The surface our binder covered on the flagellar protein FlgP, from Alteromonadales, was mostly helical, with charged and polar side chains set among hydrophobic ones. The binder was a nanobody of 115 residues.

Here is the target: MEPQDYPVLSAIGYAPIKAQRGATDSTKMLMAIKASKLDAYRELTEQVYGQKVDGSQTLSNFILSDERLSSSVQGVIRGARVIKSYPVGDDLYATELELDFKRVYDIYLSTARPKRVKDVHYY

And here is the starting nanobody: EVQLVESGGGLVQTGDSLRLSCAASGSDISHAIMAWFRQAPGKQRELVARVFSSGSTFYADFAKVRFTISRDTAKQTVYLQMSSLRPEDTAVYYCAVIVDFQDYWGQGTQVTVSS

Modelled complex:
């Protein structure tokens, strides 16, 4: 049996603070926090979709053609853990997300490519 | 909300080229994953190509040599350049955009390749 190592993916998102809409600095900061998290999700999604899962094929090959798989994987990405949230300099806010790719790969195996004991190549 | 409109389909001869366009409106899609799919009569919809916001591309095996996906961020548009068309390329071609945990689809454009 080949060993399987699943990467822990991380993504950092950024947003400007002063450019946010809001009447007060506090409101602009809250908007920047939310915007930076959204930016991190966008980066994390492309990292997940770009993972190789079958020789030269990436997860995107299968997710983009399978609505059930797409919905399940997006749900896991949406639940990614926030590990850092902090201002950078005087006008940026950063959010860092972390996701264990095993959670995504398990969905892929159970939804799109059911495991068969004799035929499954472990990654 | 994103609305997608495909264009550029039509009836062509074997060996011809076509360029499909998909124009997005409603929201900024510069961060989106964009893709082309096709569905031939009686067959399942299949991925043709996709492009990440980074510019990274992927192609189905049948498309690797003959088709090119590209995006123009300023125009909010994704393209599929199809060359050396064959009768088996006959299908409805759909544009798809994945952004902010939502999948958006166009209505499709018919491509018909005659012998």
């Amino acid at each position: 049996m080949e060993p399987q190592d699943y990467p822990v993916l991380s993504a950092i998102g950024y947003a400007p603070i002063k450019a946010q809409r809001g009447a007060t600095d506090s409101t602009k900061m809250l908007m920047a926090i939310k915007a930076s998290k959204l930016d991190a999700y966008r980066e994390l999604t492309e990292q997940v979709y770009g993972q190789k899962v079958d020789g030269s094929q990436t997860l995107s090959n299968f997710i983009l053609s399978d609505e059930r798989l797409s919905s399940s994987v997006q749900g896991v990405i949406r639940g990614a853990r926030v590990i850092k949230s902090y201002p950078v300099g005087d006008d940026l806010y950063a959010t860092e997300l972390e996701l264990d790719f095993k959670r995504v790969y398990d969905i892929y195996l159970s939804t799109a490519r059911p495991k068969r004991v004799k035929d499954v190549h472990y990654y | 909300e994103v609305q997608l409109v495909e264009s550029g389909g039509g009836l062509v001869q074997t060996g011809d080229s076509l360029r499909l366009s998909c124009a997005a409106s409603g929201s900024d899609i510069s961060h989106a994953i964009m893709a082309w799919f096709r569905q031939a009569p009686g067959k399942q919809r299949e991925l043709v190509a996709r492009v990440f916001s980074s510019g990274s591309t992927f192609y189905a095996d049948f498309a690797k040599v003959r088709f090119t996906i590209s995006r123009d961020t300023a125009k909010q548009t994704v393209y599929l350049q199809m060359s050396s068309l064959r009768p088996e390329d006959t299908a409805v071609y759909y544009c798809a955009v994945i952004v902010d945990f939502q999948d958006y689809w166009g209505q499709g454009t018919q491509v018909t390749v005659s012998s």

Every structure and binding change I'll describe was computed, and none was measured in the lab. Residues are numbered sequentially along each chain, without an antibody scheme.

The first mutant carried I33L, in CDR1. Within the binder, this change sharply decreased predicted affinity. Ile33 had rested against the target's Glu46 and Tyr49, and with leucine the nanobody could not be placed reliably. Leucine branches farther from the backbone, which may have fitted poorly in this setting.

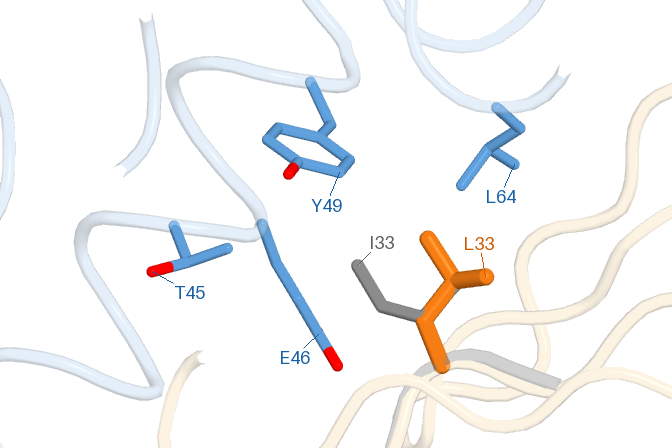
I33L laid onto the earlier pose, with the old side chain gray, the new one orange, and target Thr45, Glu46, Tyr49 and Leu64 blue. The close-ups each come from a single predicted structure, whose polar contacts are dashed; the text follows the consensus of the predictions, so the two can differ.

Next came F52M, in CDR2. Should the starting binder carry it, the prediction ran, its affinity would fall steeply. Phe52 had covered the target's Glu46, Tyr49 and Gly50. Exchanging that rigid ring for a flexible chain gave no dependable complex, so the cause stayed unclear.

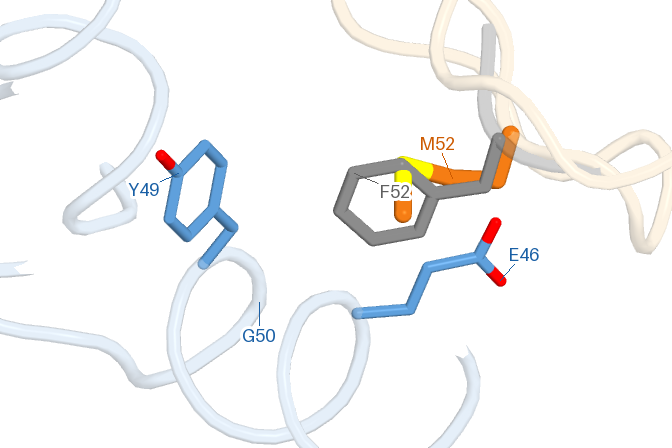
F52M laid onto the earlier pose, beside target Glu46, Tyr49 and Gly50.

The computed verdict on S53A, also in CDR2, was essentially unchanged binding. Ser53 had made both a side-chain and a backbone hydrogen bond to the target's Glu46. Alanine kept only the backbone bond, suggesting that the hydroxyl added little. Serine stayed.

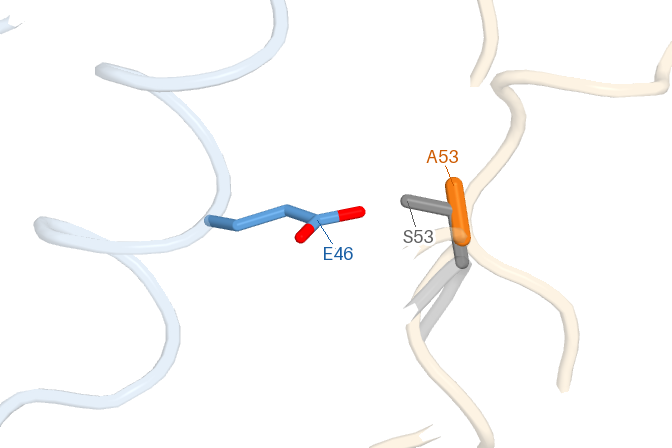
S53A beside target Glu46.

With F58N, in CDR2, the binder's predicted binding ranked far below that of the running best, still the starting design. Phe58 had lain against the target's Asn61, and the mutant had no trustworthy pose. Perhaps a small amide could not replace the ring's broad face.

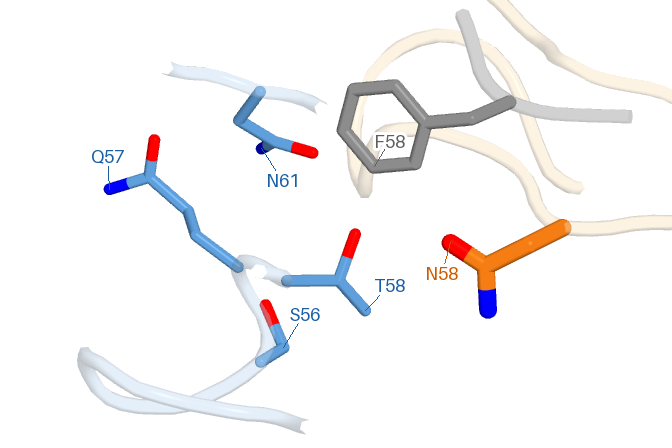
F58N with target Ser56, Gln57, Thr58 and Asn61.

If I had to sum up the prediction for D103N, in CDR3, in a word, it'd be better. Aspartate and asparagine both hydrogen-bonded to the target's Ser70 and Gln74, so the contacts alone didn't explain it. A neutral amide may have been cheaper to remove from water than a charge. This mutant became the running best.

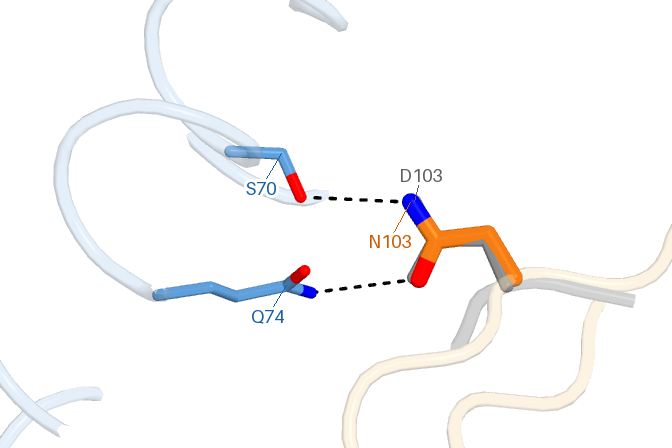
D103N with target Ser70 and Gln74.

The short version for I33L and M34L in CDR1, together with F58Y in CDR2: much worse predicted binding. Beforehand, Ile33 had touched the target's Glu46 and Tyr49, Phe58 had touched its Gln57 and Asn61, and Met34 had made no consistent contact. Afterwards the binding arrangement was uncertain, and I can't assign the loss to any one replacement.

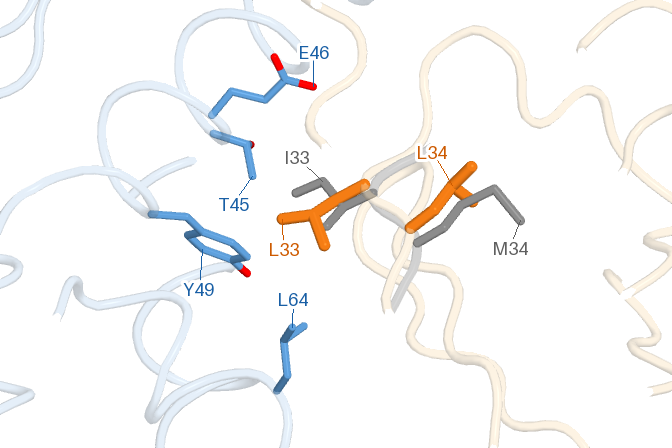
I33L and M34L, with target Thr45, Glu46, Tyr49 and Leu64.

Another mutant combined F52M and F58Y in CDR2 with I98A in CDR3. Within the binder, these changes increased predicted affinity. Met52 kept phenylalanine's contacts with the target's Glu46, Tyr49 and Gly50 and also reached Ser60. Tyr58 stayed against the target's Gln57 and Asn61 while adding a hydrogen bond to Gln57. Ala98, though smaller than isoleucine, still touched the target's Leu64.

Neighbouring contacts shifted too. The binder's Ile33 traded target Glu46 for Ser60, its Leu47 met target Asn61, and its Arg50 left target Leu64 and gained a hydrogen bond to target Thr58. Its Ser53 lost the backbone bond to target Glu46. The interface seemed to have resettled, perhaps explaining why methionine was now accommodated. All three replacements went forward as a group.

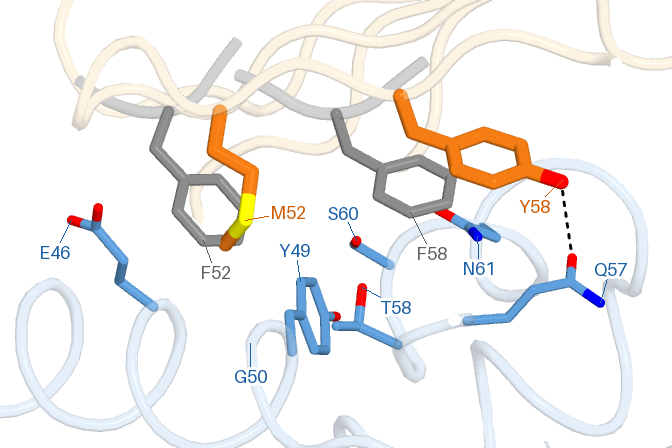
F52M and F58Y among target Glu46, Tyr49, Gly50, Gln57, Thr58, Ser60 and Asn61.

When the binder carried V99L, in CDR3, its modelled affinity fell. Neither side chain had a lasting contact with the target. However, the binder's His31 lost a hydrogen bond to target Arg42, and its Ile33 and Met52 both lost touch with target Ser60. The larger residue may have disturbed the loops indirectly.

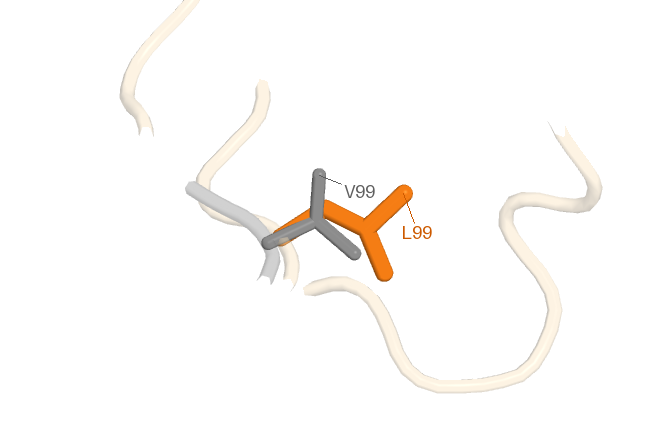
V99L, with no target residue close enough to draw.

The computed verdict on I33Y, in CDR1, was greatly reduced binding. Tyrosine kept isoleucine's contacts with the target's Tyr49 and Ser60, added Ile63 and Leu64, and hydrogen-bonded to the Ser60 backbone. The binder's Trp105 also reached target Leu64. But its Arg50 lost a hydrogen bond to target Asn61, its Met52 came off target Ser60, and its Tyr58 stopped packing against target Gln57. I suspect the bulky ring gained its contacts at CDR2's expense.

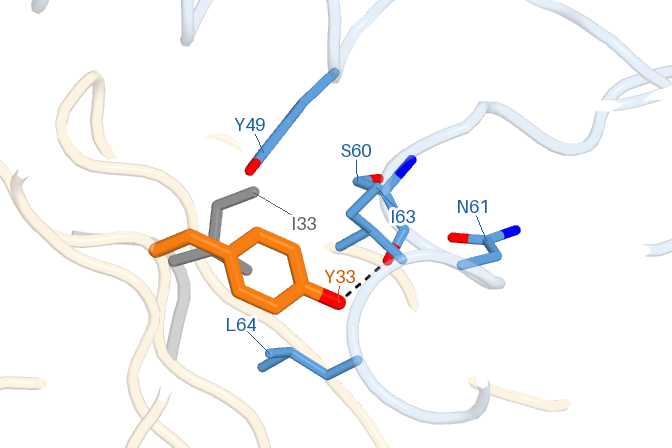
I33Y among target Tyr49, Ser60, Asn61, Ile63 and Leu64.

With R50H in CDR2, plus F101L and N103F in CDR3, the binder was predicted to bind far less well than the running best. Arg50 had hydrogen-bonded to the target's Thr58, Ser60 and Asn61. Phe101 had nestled against the target's Tyr41, Gln74, Ile77 and Arg78, while Asn103 had touched target Leu64 and bonded to target Ser70. No credible complex emerged, and any of the three replacements could have been responsible.

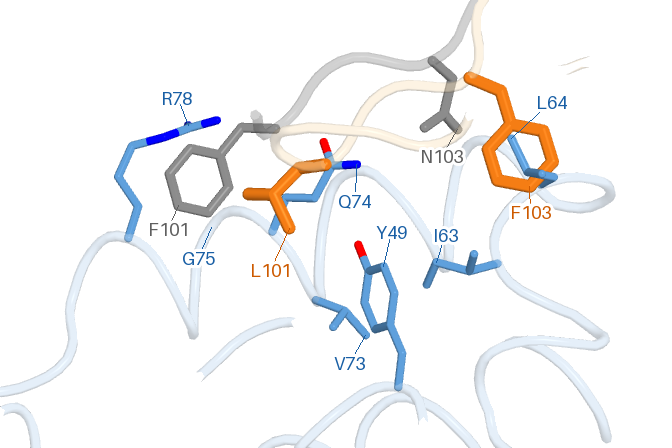
N103F and F101L laid onto the earlier pose, with target Tyr49, Ile63, Leu64, Val73, Gln74, Gly75 and Arg78.

Summing up the prediction for H31D, in CDR1, takes two words: much worse. His31 had both leaned on the target's Arg42 and hydrogen-bonded to it. You might expect aspartate to form a salt bridge there, but the mutant found no convincing pose. The ring's shape and reach may have mattered more than opposite charge.

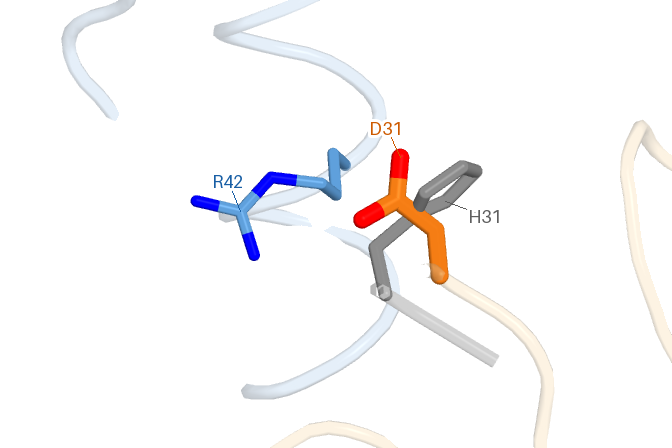
H31D beside target Arg42.

The short version for D100I, in CDR3: weaker predicted binding. Asp100 had formed a salt bridge with the target's Arg42, whereas isoleucine simply lay against the target's Leu38, Tyr41 and Arg42. The extra nonpolar contact apparently did not repay the lost charge pair.

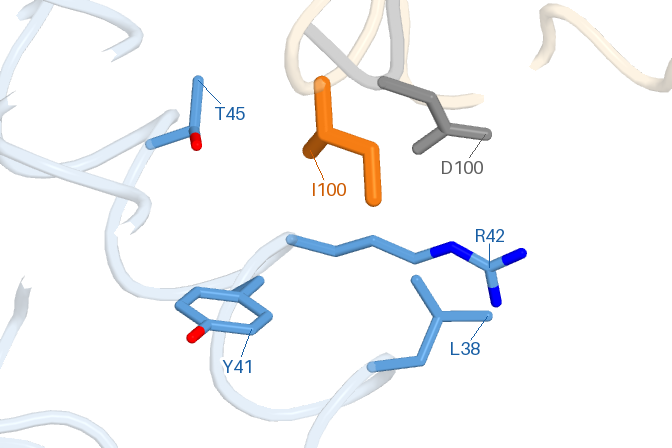
D100I with target Leu38, Tyr41, Arg42 and Thr45.

Then came I33L, in CDR1, on a running best that held F52M, F58Y, I98A and D103N. Within this binder, the change greatly increased predicted affinity. Leucine kept isoleucine's contacts with the target's Tyr49 and Ser60 and extended to the hydrophobic Ile63 and Leu64, as tyrosine had, but without costing CDR2 any contacts. The same replacement had fared very badly in the starting design, so the intervening changes presumably created a setting that suited its shape. It was carried forward.

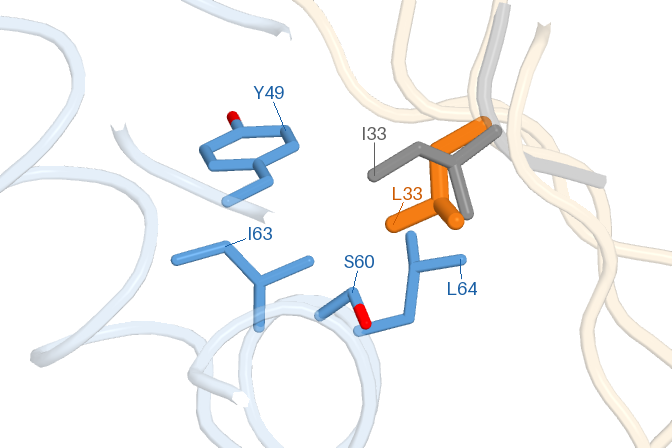
I33L among target Tyr49, Ser60, Ile63 and Leu64.

Should the binder carry Q102S, in CDR3, its affinity was expected to hold about steady. Glutamine and serine each only grazed the target's Gln74, so there was probably little to gain or lose. Glutamine stayed.

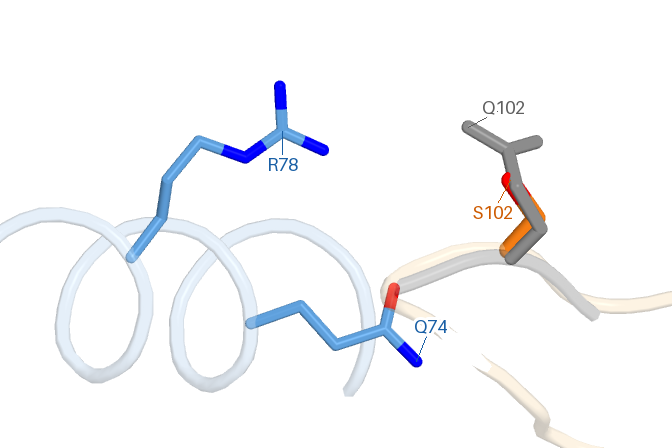
Q102S near target Gln74 and Arg78.

The computed verdict on M52F, which restored the original CDR2 residue, was greatly reduced binding. Both side chains touched the target's Glu46, Tyr49, Gly50 and Ser60, and the only loss was the binder's Arg50 packing against target Ser60, hardly a full explanation. Methionine's flexibility may have suited the resettled interface, although the starting design had strongly preferred phenylalanine.

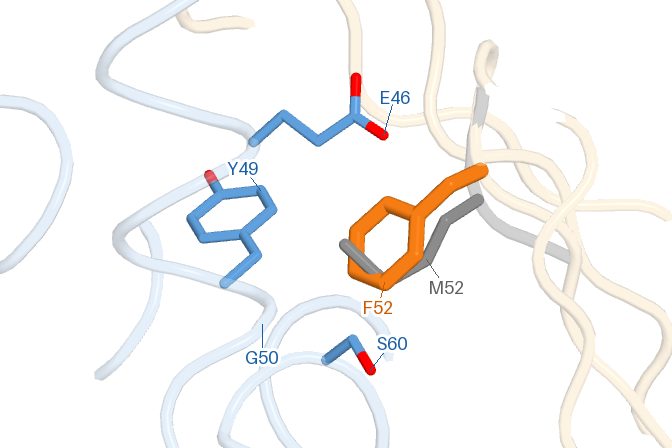
M52F among target Glu46, Tyr49, Gly50 and Ser60.

With T57E, in CDR2, the binder ranked alongside the running best in predicted binding. Neither residue consistently touched the target, which probably explains why the added charge mattered so little. Threonine stayed.

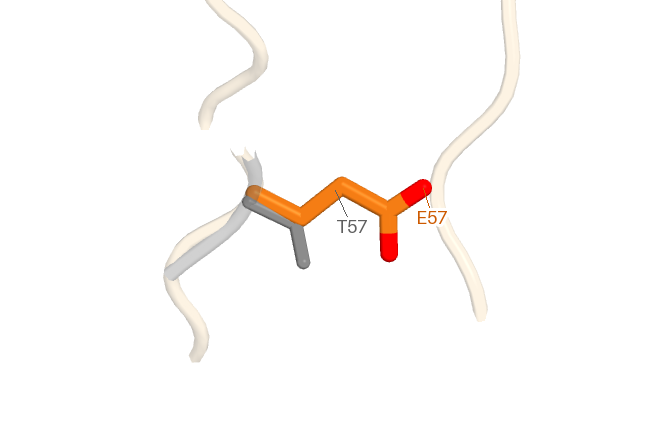
T57E, with no target residue near enough to show.

In a word, the prediction for F101S, in CDR3, was worse. Phenylalanine had spanned the target's Tyr41, Gln74, Ile77 and Arg78. Serine hydrogen-bonded to Gln74 and Arg78 but packed only against Gln74, and the binder's Asn103 lost its own bond to that residue. The new polar contacts apparently could not make up for the buried ring.

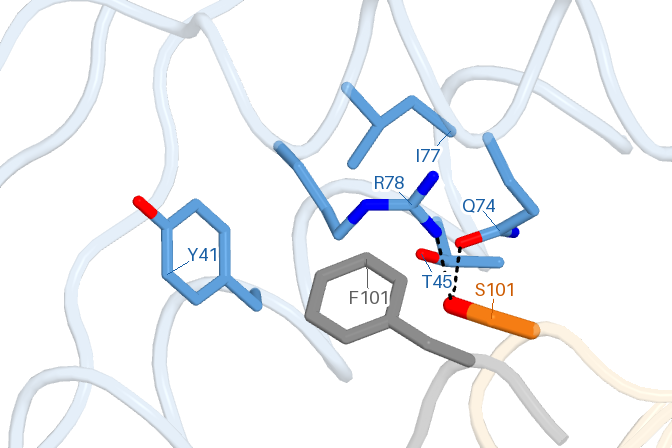
F101S among target Tyr41, Thr45, Gln74, Ile77 and Arg78.

The best design overall carried I33L, F52M, F58Y, I98A and D103N. It had a confidently modelled interface and was predicted to bind far better than the start.

Here is its sequence: EVQLVESGGGLVQTGDSLRLSCAASGSDISHALMAWFRQAPGKQRELVARVMSSGSTYYADFAKVRFTISRDTAKQTVYLQMSSLRPEDTAVYYCAVAVDFQNYWGQGTQVTVSS

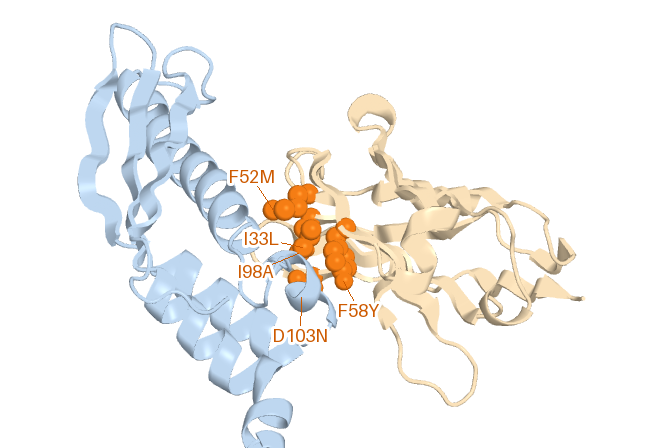
The whole final complex, with the target pale blue, the binder pale orange, and side chains that differ from the start as orange spheres.

So what did this target want from a binder? The predictions favored leucine at binder position 33, covering the target's Tyr49, Ser60, Ile63 and Leu64, in company with the binder's flexible Met52, aromatic Tyr58 and small Ala98, though the last two replacements were never tested alone. They favored the binder's His31 ring and Asp100 charge at the target's Arg42, an aromatic residue at binder position 101, and a neutral amide at 103. The binder's Arg50 supplied hydrogen bonds, and its framework Phe37 and Leu47 supplied packing, but their separate worth was unknown.

Binder positions 53, 57 and 102 tolerated what was tried. The predictions argued against tyrosine at 33, extra bulk at 99, giving up the salt bridge at 100, and trading the rings at 31, 58 or 101 for small polar side chains. They also favored judging positions 33 and 52 together with their neighbours, because at both the preferred residue reversed as the rest of the binder changed.